Sequence changes in a minibinder against a bacterial putative pre-16S rRNA nuclease

The target was a putative pre-16S rRNA nuclease from bacteria.

Target sequence: MKYLGIDFGLKNLGLAIATTPLVEPLGQKKYQTETEAINYLLRVIKEQKIDGLVFGLPEGRLSGTVKAFAAKLNSLTRLPIFFQDETLSTYEAKAKLIQAHASQKKRRQDHCIAATLILQDYLDSINYV

Starting binder sequence: MEDVFRPIRDPEDRERLVRIFERLIYSPGFRALIREDDPERRATIRRPFVALFRASVYEEDDDDYDAMADRLIDVARARALRRR

All structures and binding outcomes described here were predicted by computation, and none was measured in an assay.

Step 1 introduced R47→H/L52→S into the starting binder, the initial template, and was predicted to impair binding severely. Binder R47 had formed a salt bridge with target E24, and L52 had rested against target P25 and T116. The variant could not be placed reliably on the target. Losing the charge, the nonpolar side chain or both may have been responsible.

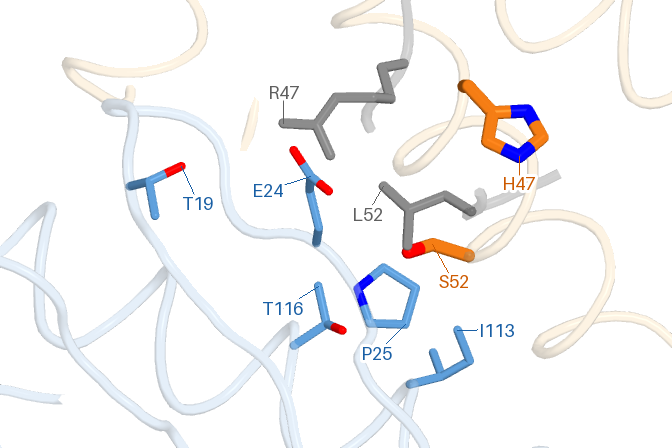
Binder changes R47→H/L52→S near target E24, P25 and T116, with old side chains in gray, new ones in orange and target residues in blue. Dashes in these pictures mark polar contacts in a single prediction; a bond that most other predictions lack is treated as absent in the text.

In step 2, R16→E/A51→V came out behind in the prediction. Reversing the charge at binder position 16 exchanged a salt bridge to target D110 for one to K96, and binder I20 lost contact with target I113. V51 met target P25 as alanine had. The new charge pair apparently did not compensate, and the template was retained.

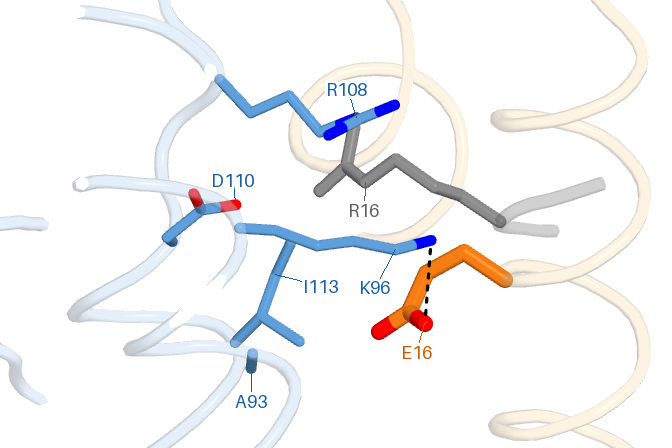
Binder R16→E with target K96, R108, D110 and I113.

Step 3, G29→S/A55→S, was expected to hurt. Binder S29 made hydrogen bonds to target D124 and the Y128 backbone, where glycine had made little contact. S55 kept the backbone bond to target Q109 and the contact with I113, and also reached P25. Binder L33, however, left target L22, so the added polar bonds may have come at the expense of nonpolar packing.

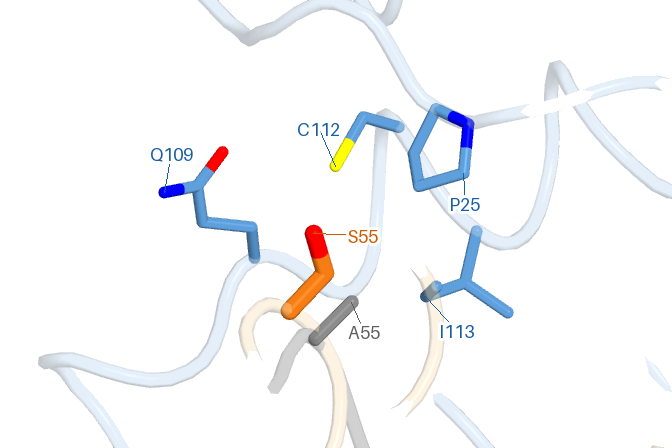
Binder A55→S with target P25, Q109, C112 and I113.

The changes in step 4, R19→Q/P28→K/G29→R/F49→V, were predicted to be deleterious. Binder R29 spread across target P21, L123, D124 and Y128, and Q19 stayed against target K96. K28 only grazed target D124, on which proline had rested, and V49 largely lost the contact phenylalanine had made with target L22. Poorer coverage of that leucine was one plausible cost.

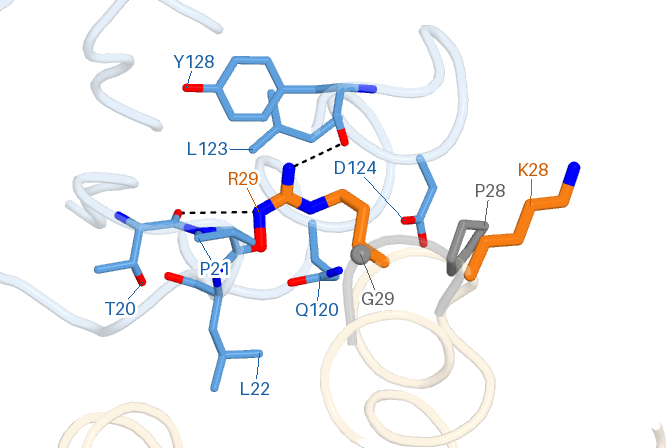
Binder P28→K/G29→R with target P21, L123, D124 and Y128.

Step 5 made I20→F/L33→Y, which was predicted to be neutral. Binder F20 reached target L117 as well as I113, while position 33 moved from target L22 to T20 and P21. The binder shifted and lost several contacts, including the salt bridge from its R16 to target D110. Gains and losses seemed to cancel, and neither change was kept.

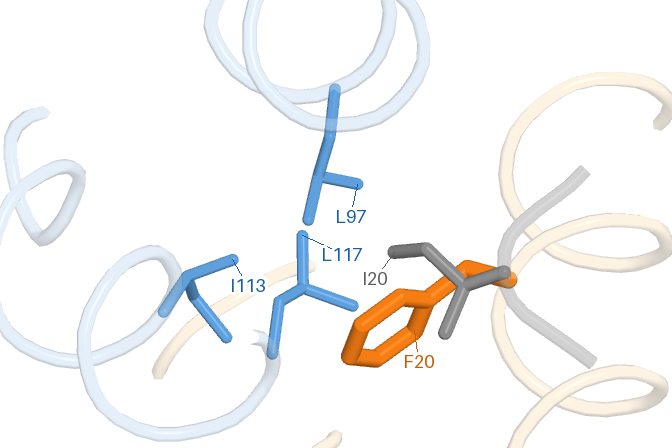
Binder I20→F with target L97, I113 and L117.

With D10→N/L52→F, step 6 came out behind in the prediction. Neither residue at binder position 10 held a steady target contact. F52 added target L22 and I113 to the P25 and T116 contacts of leucine, while binder S27 lost its packing against target Q120. The contacts did not readily explain the result.

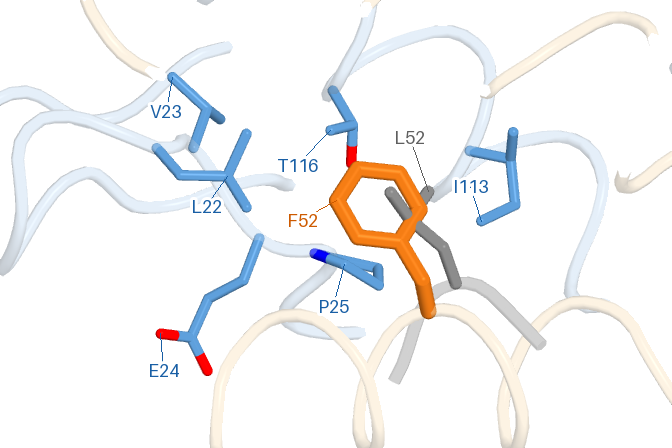
Binder L52→F with target L22, P25, I113 and T116.

Step 7 combined R16→V/A55→D/S56→N/Y58→E and was expected to hurt considerably. Binder V16 touched target L97 but could not pair with D110, and D55 lost alanine's backbone bond to target Q109 and its contact with I113. N56 gained a backbone bond to target R108, and E58 a salt bridge to target K106. Placing a carboxylate by a nonpolar surface, or abandoning target D110, may have outweighed these gains.

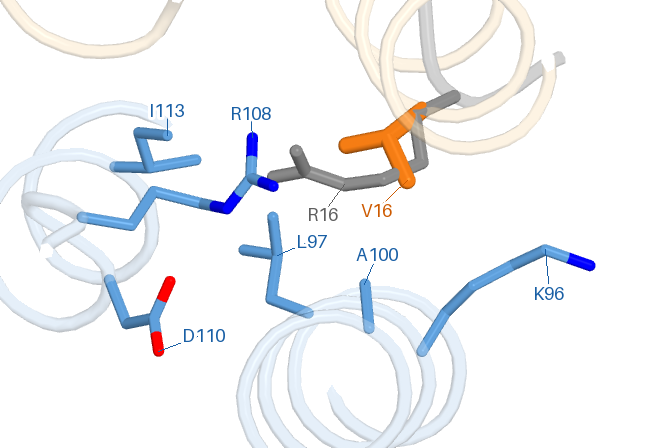
Binder R16→V with target L97, R108 and D110.

In step 8, A51→L/L52→P was predicted to be strongly deleterious. Both original binder residues had lain against target P25, and no dependable binding orientation emerged for the variant. Proline lacks the amide hydrogen needed within a helix, so it may have distorted the binder's third helix, although the larger residue at 51 could also have contributed.

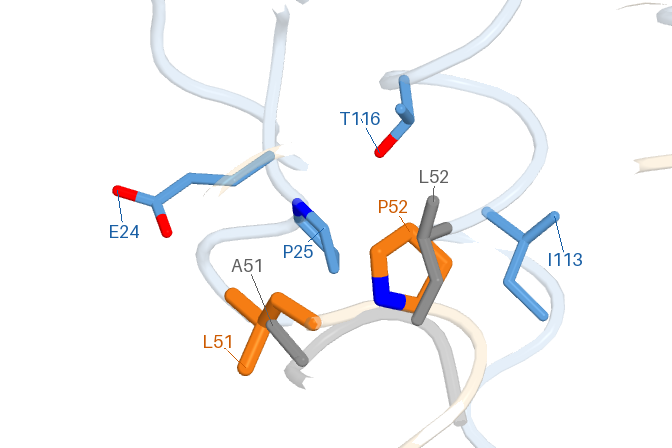
Binder A51→L/L52→P, laid onto the template's pose, with target E24, P25, I113 and T116.

Step 9, E12→G/P28→K, was predicted to improve binding. Binder position 12 had no steady target contact before or after. K28 preserved proline's packing against target D124 and added hydrogen bonds to D124 and N127, while binder A32 and T44 gained target V129 and T20, respectively. Replacing proline frees a backbone amide, which may have helped, but the change was not tested alone and had formed no such bonds beside R29 in step 4. This variant became the template.

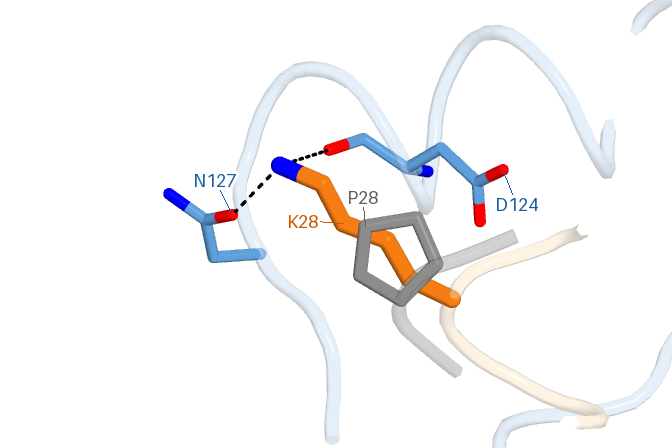
Binder P28→K with target D124 and N127.

Step 10 applied R16→E/G29→L/I45→W/R47→N to the new template and came out far behind in the prediction. Binder R16 and R47 had paired with target D110 and E24, I45 had touched target L22, and G29 had lain close to the target surface. The modelled complex was too uncertain to assign new contacts. Both the lost charge pairs and the added bulk were possible causes.

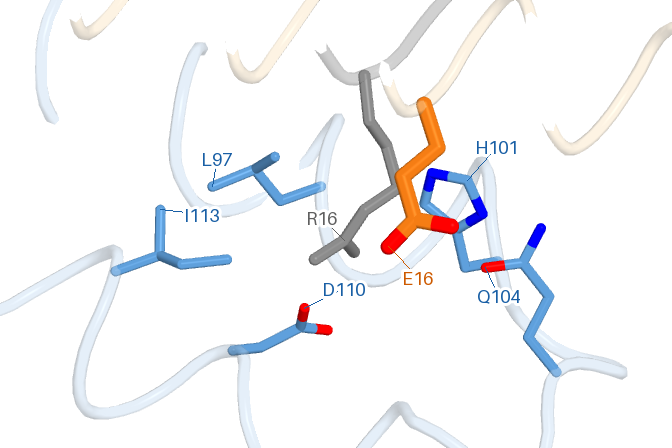
Binder R16→E, superimposed on the template's pose, with target L97, H101 and D110.

For step 11, F30→V/T44→N/A51→F/Y58→Q was predicted to impair binding. Binder F51 added target C112 to its P25 contact, and Q58 traded tyrosine's packing on target K105 and K106 for a backbone bond to K105 and contact with R108. N44 no longer reached target T20. V30 scarcely met target L22, which binder F49 also left, again suggesting a cost to uncovering that leucine.

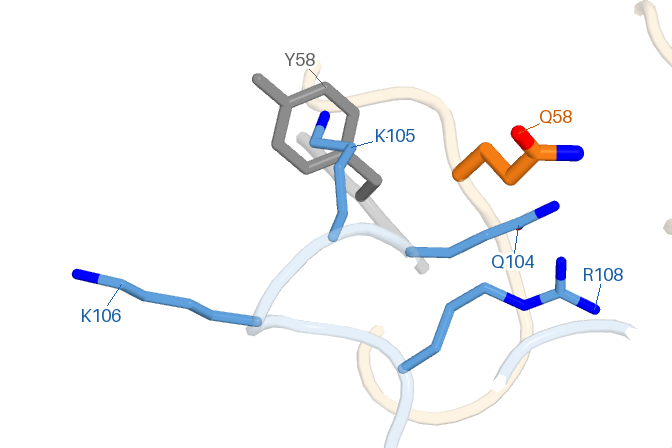
Binder Y58→Q with target K105, K106 and R108.

Step 12, P48→I/A51→R, came out level with the template in the prediction. Binder I48 covered target L22 and E24 as proline had, and R51 kept target P25 while adding a salt bridge to E24. Any benefit may have been offset by packing lost at binder T44, I45 and L52. The pair was not adopted.

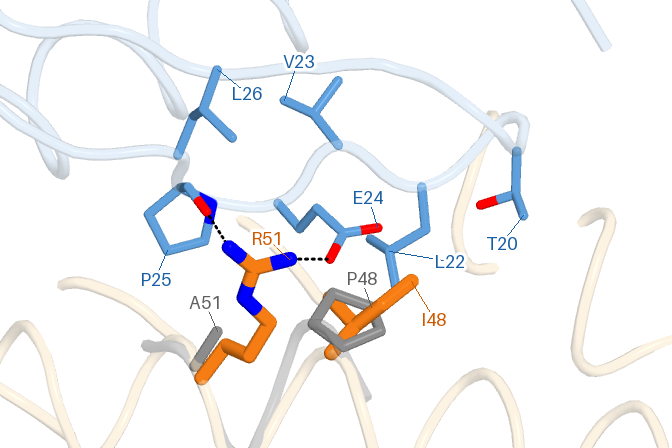
Binder P48→I/A51→R with target L22, E24 and P25.

In step 13, R16→Y/R19→Y was expected to make little difference. Binder Y16 replaced the salt bridge to target D110 with a hydrogen bond and laid its ring against L97, A100, R108 and I113. Y19 reached target E92 and A93, where arginine had lacked a steady partner. Tyrosine thus appeared an adequate substitute at 16, but the template stayed unchanged.

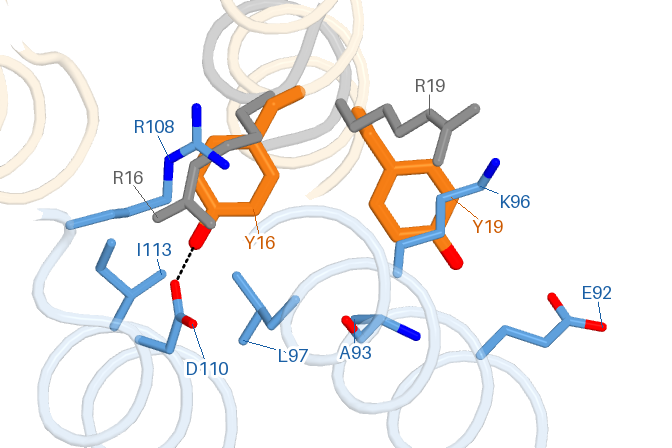
Binder R16→Y/R19→Y with target E92, A93, L97 and D110.

Step 14 introduced D13→Q/R23→F/P48→F/L52→F, a set predicted to be highly deleterious. Binder F23 lay against target L117 and Q120 but gave up the salt bridge to D121. Q13, F48 and F52 picked up target H101, V23 and I113, respectively. The binder moved, however, and its I20, K28 and A32 lost packing, suggesting that the added rings could not all be accommodated in the earlier orientation.

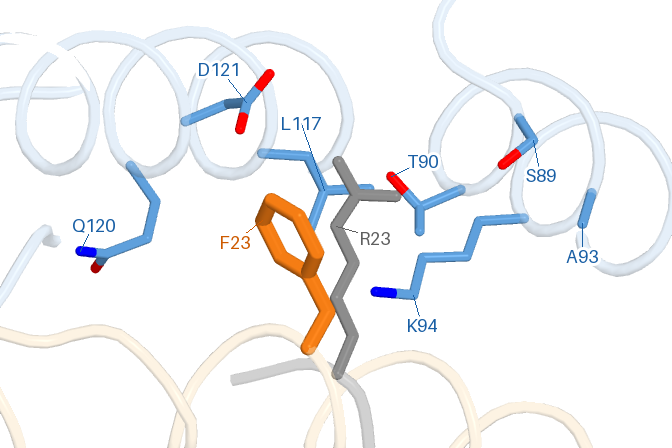
Binder R23→F with target L117, Q120 and D121.

The prediction for step 15, R23→Y/K28→A, was neutral. Binder Y23 held target D121 through a hydrogen bond instead of a salt bridge and also touched L97 and L117. A28 lost the bond to target N127 but retained the backbone bond and packing with D124, consistent with the backbone mattering more there than the lysine side chain. Neither change was carried forward.

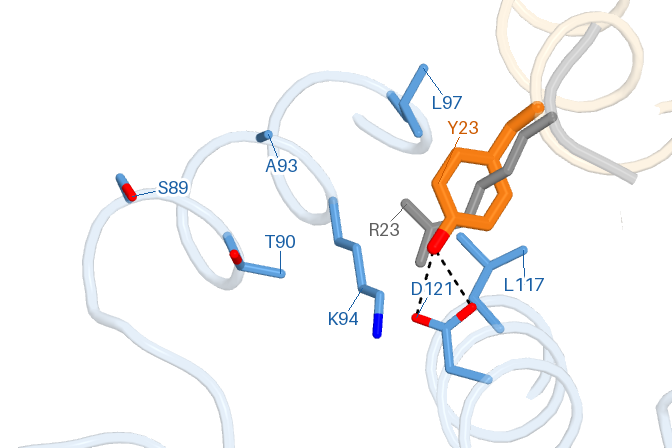
Binder R23→Y with target L97, L117 and D121.

In step 16, R47→K/L52→M was expected neither to help nor to hurt. Binder K47 maintained the salt bridge to target E24, and M52 kept target P25 and T116 while adding I113. Unlike step 1, this pair conserved a positive charge and a nonpolar side chain, which probably explained the tolerance. The template remained as before.

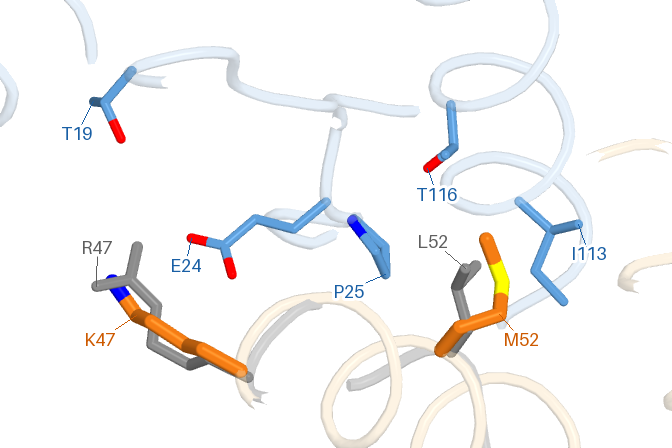
Binder R47→K/L52→M with target E24, P25, I113 and T116.

Step 17, D10→Y/S27→K, was predicted to impair binding markedly. Binder Y10 only brushed target Q104, where aspartate had had no steady contact. K27 kept serine's contact with target Q120, reached D124 and formed a salt bridge with D121, but binder T44 and P48 lost target T20 and E24. The longer side chain may have unseated the binder slightly, although the contacts did not account for so large a drop.

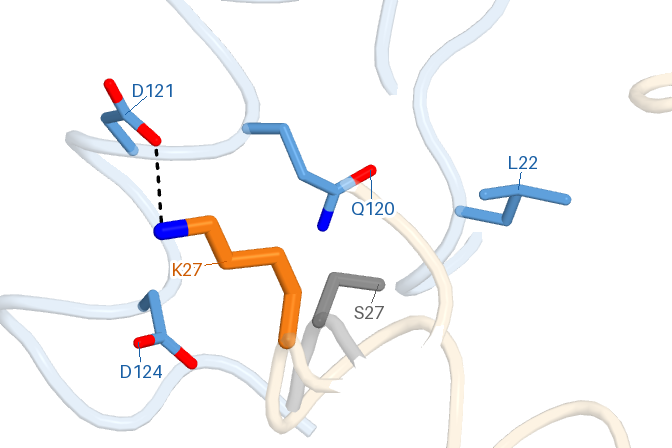
Binder S27→K with target Q120, D121 and D124.

Step 18 combined R16→Y/P48→I/L52→V/R82→A and came out ahead in the prediction. Binder Y16 exchanged the salt bridge to target D110 for a hydrogen bond and rested against L97, H101 and R108. I48 kept target L22 and E24, V52 kept target P25 but not T116, and position 82 remained without a steady contact. Binder A55 gained target P25, while L24, T44 and I45 lost some packing. Because Y16 and I48 had each appeared in neutral variants, no single change could be credited, and all were carried forward together.

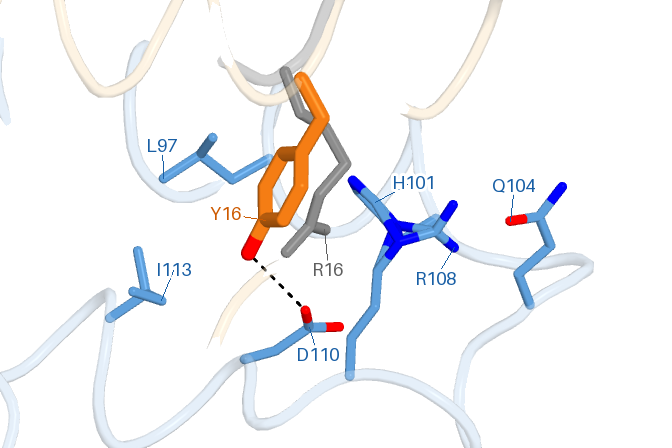
Binder R16→Y with target L97, H101, R108 and D110.

The best design overall was that of step 18, which carried E12→G/R16→Y/P28→K/P48→I/L52→V/R82→A. It came out far ahead of the starting binder in the prediction, and its interface was modelled with confidence.

Final binder sequence: MEDVFRPIRDPGDREYLVRIFERLIYSKGFRALIREDDPERRATIRRIFVAVFRASVYEEDDDDYDAMADRLIDVARARALARR

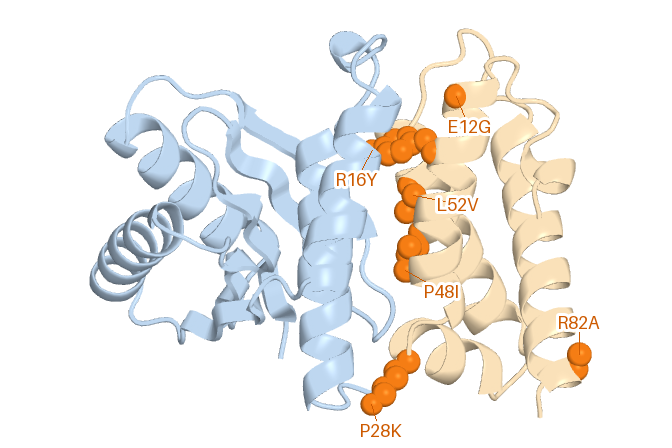
The whole final complex, with the target in pale blue, the binder in pale orange and side chains that differ from the start as orange spheres.

Taken together, the predictions favored a binder that covered the target's nonpolar residues with closely fitting side chains. Binder F30, L33 and I48 covered target L22, binder A51, V52 and A55 met target P25, and binder I20 and A55 met target I113. Valine, leucine or methionine suited binder position 52, whereas serine, proline and phenylalanine appeared only in variants that fell behind.

Around this surface, the predictions favored a partner for each of several acidic target residues: arginine or lysine at binder 47 for E24, tyrosine or arginine at binder 16 for D110, arginine or tyrosine at binder 23 for D121, and backbone hydrogen bonds from binder 28 and 29 for D124. They disfavored variants that removed these partners, shrank binder F30 or F49, or enlarged the small binder residues S27, G29 and A55, even when new contacts formed. Since every step combined changes, these preferences at individual positions remained inferences.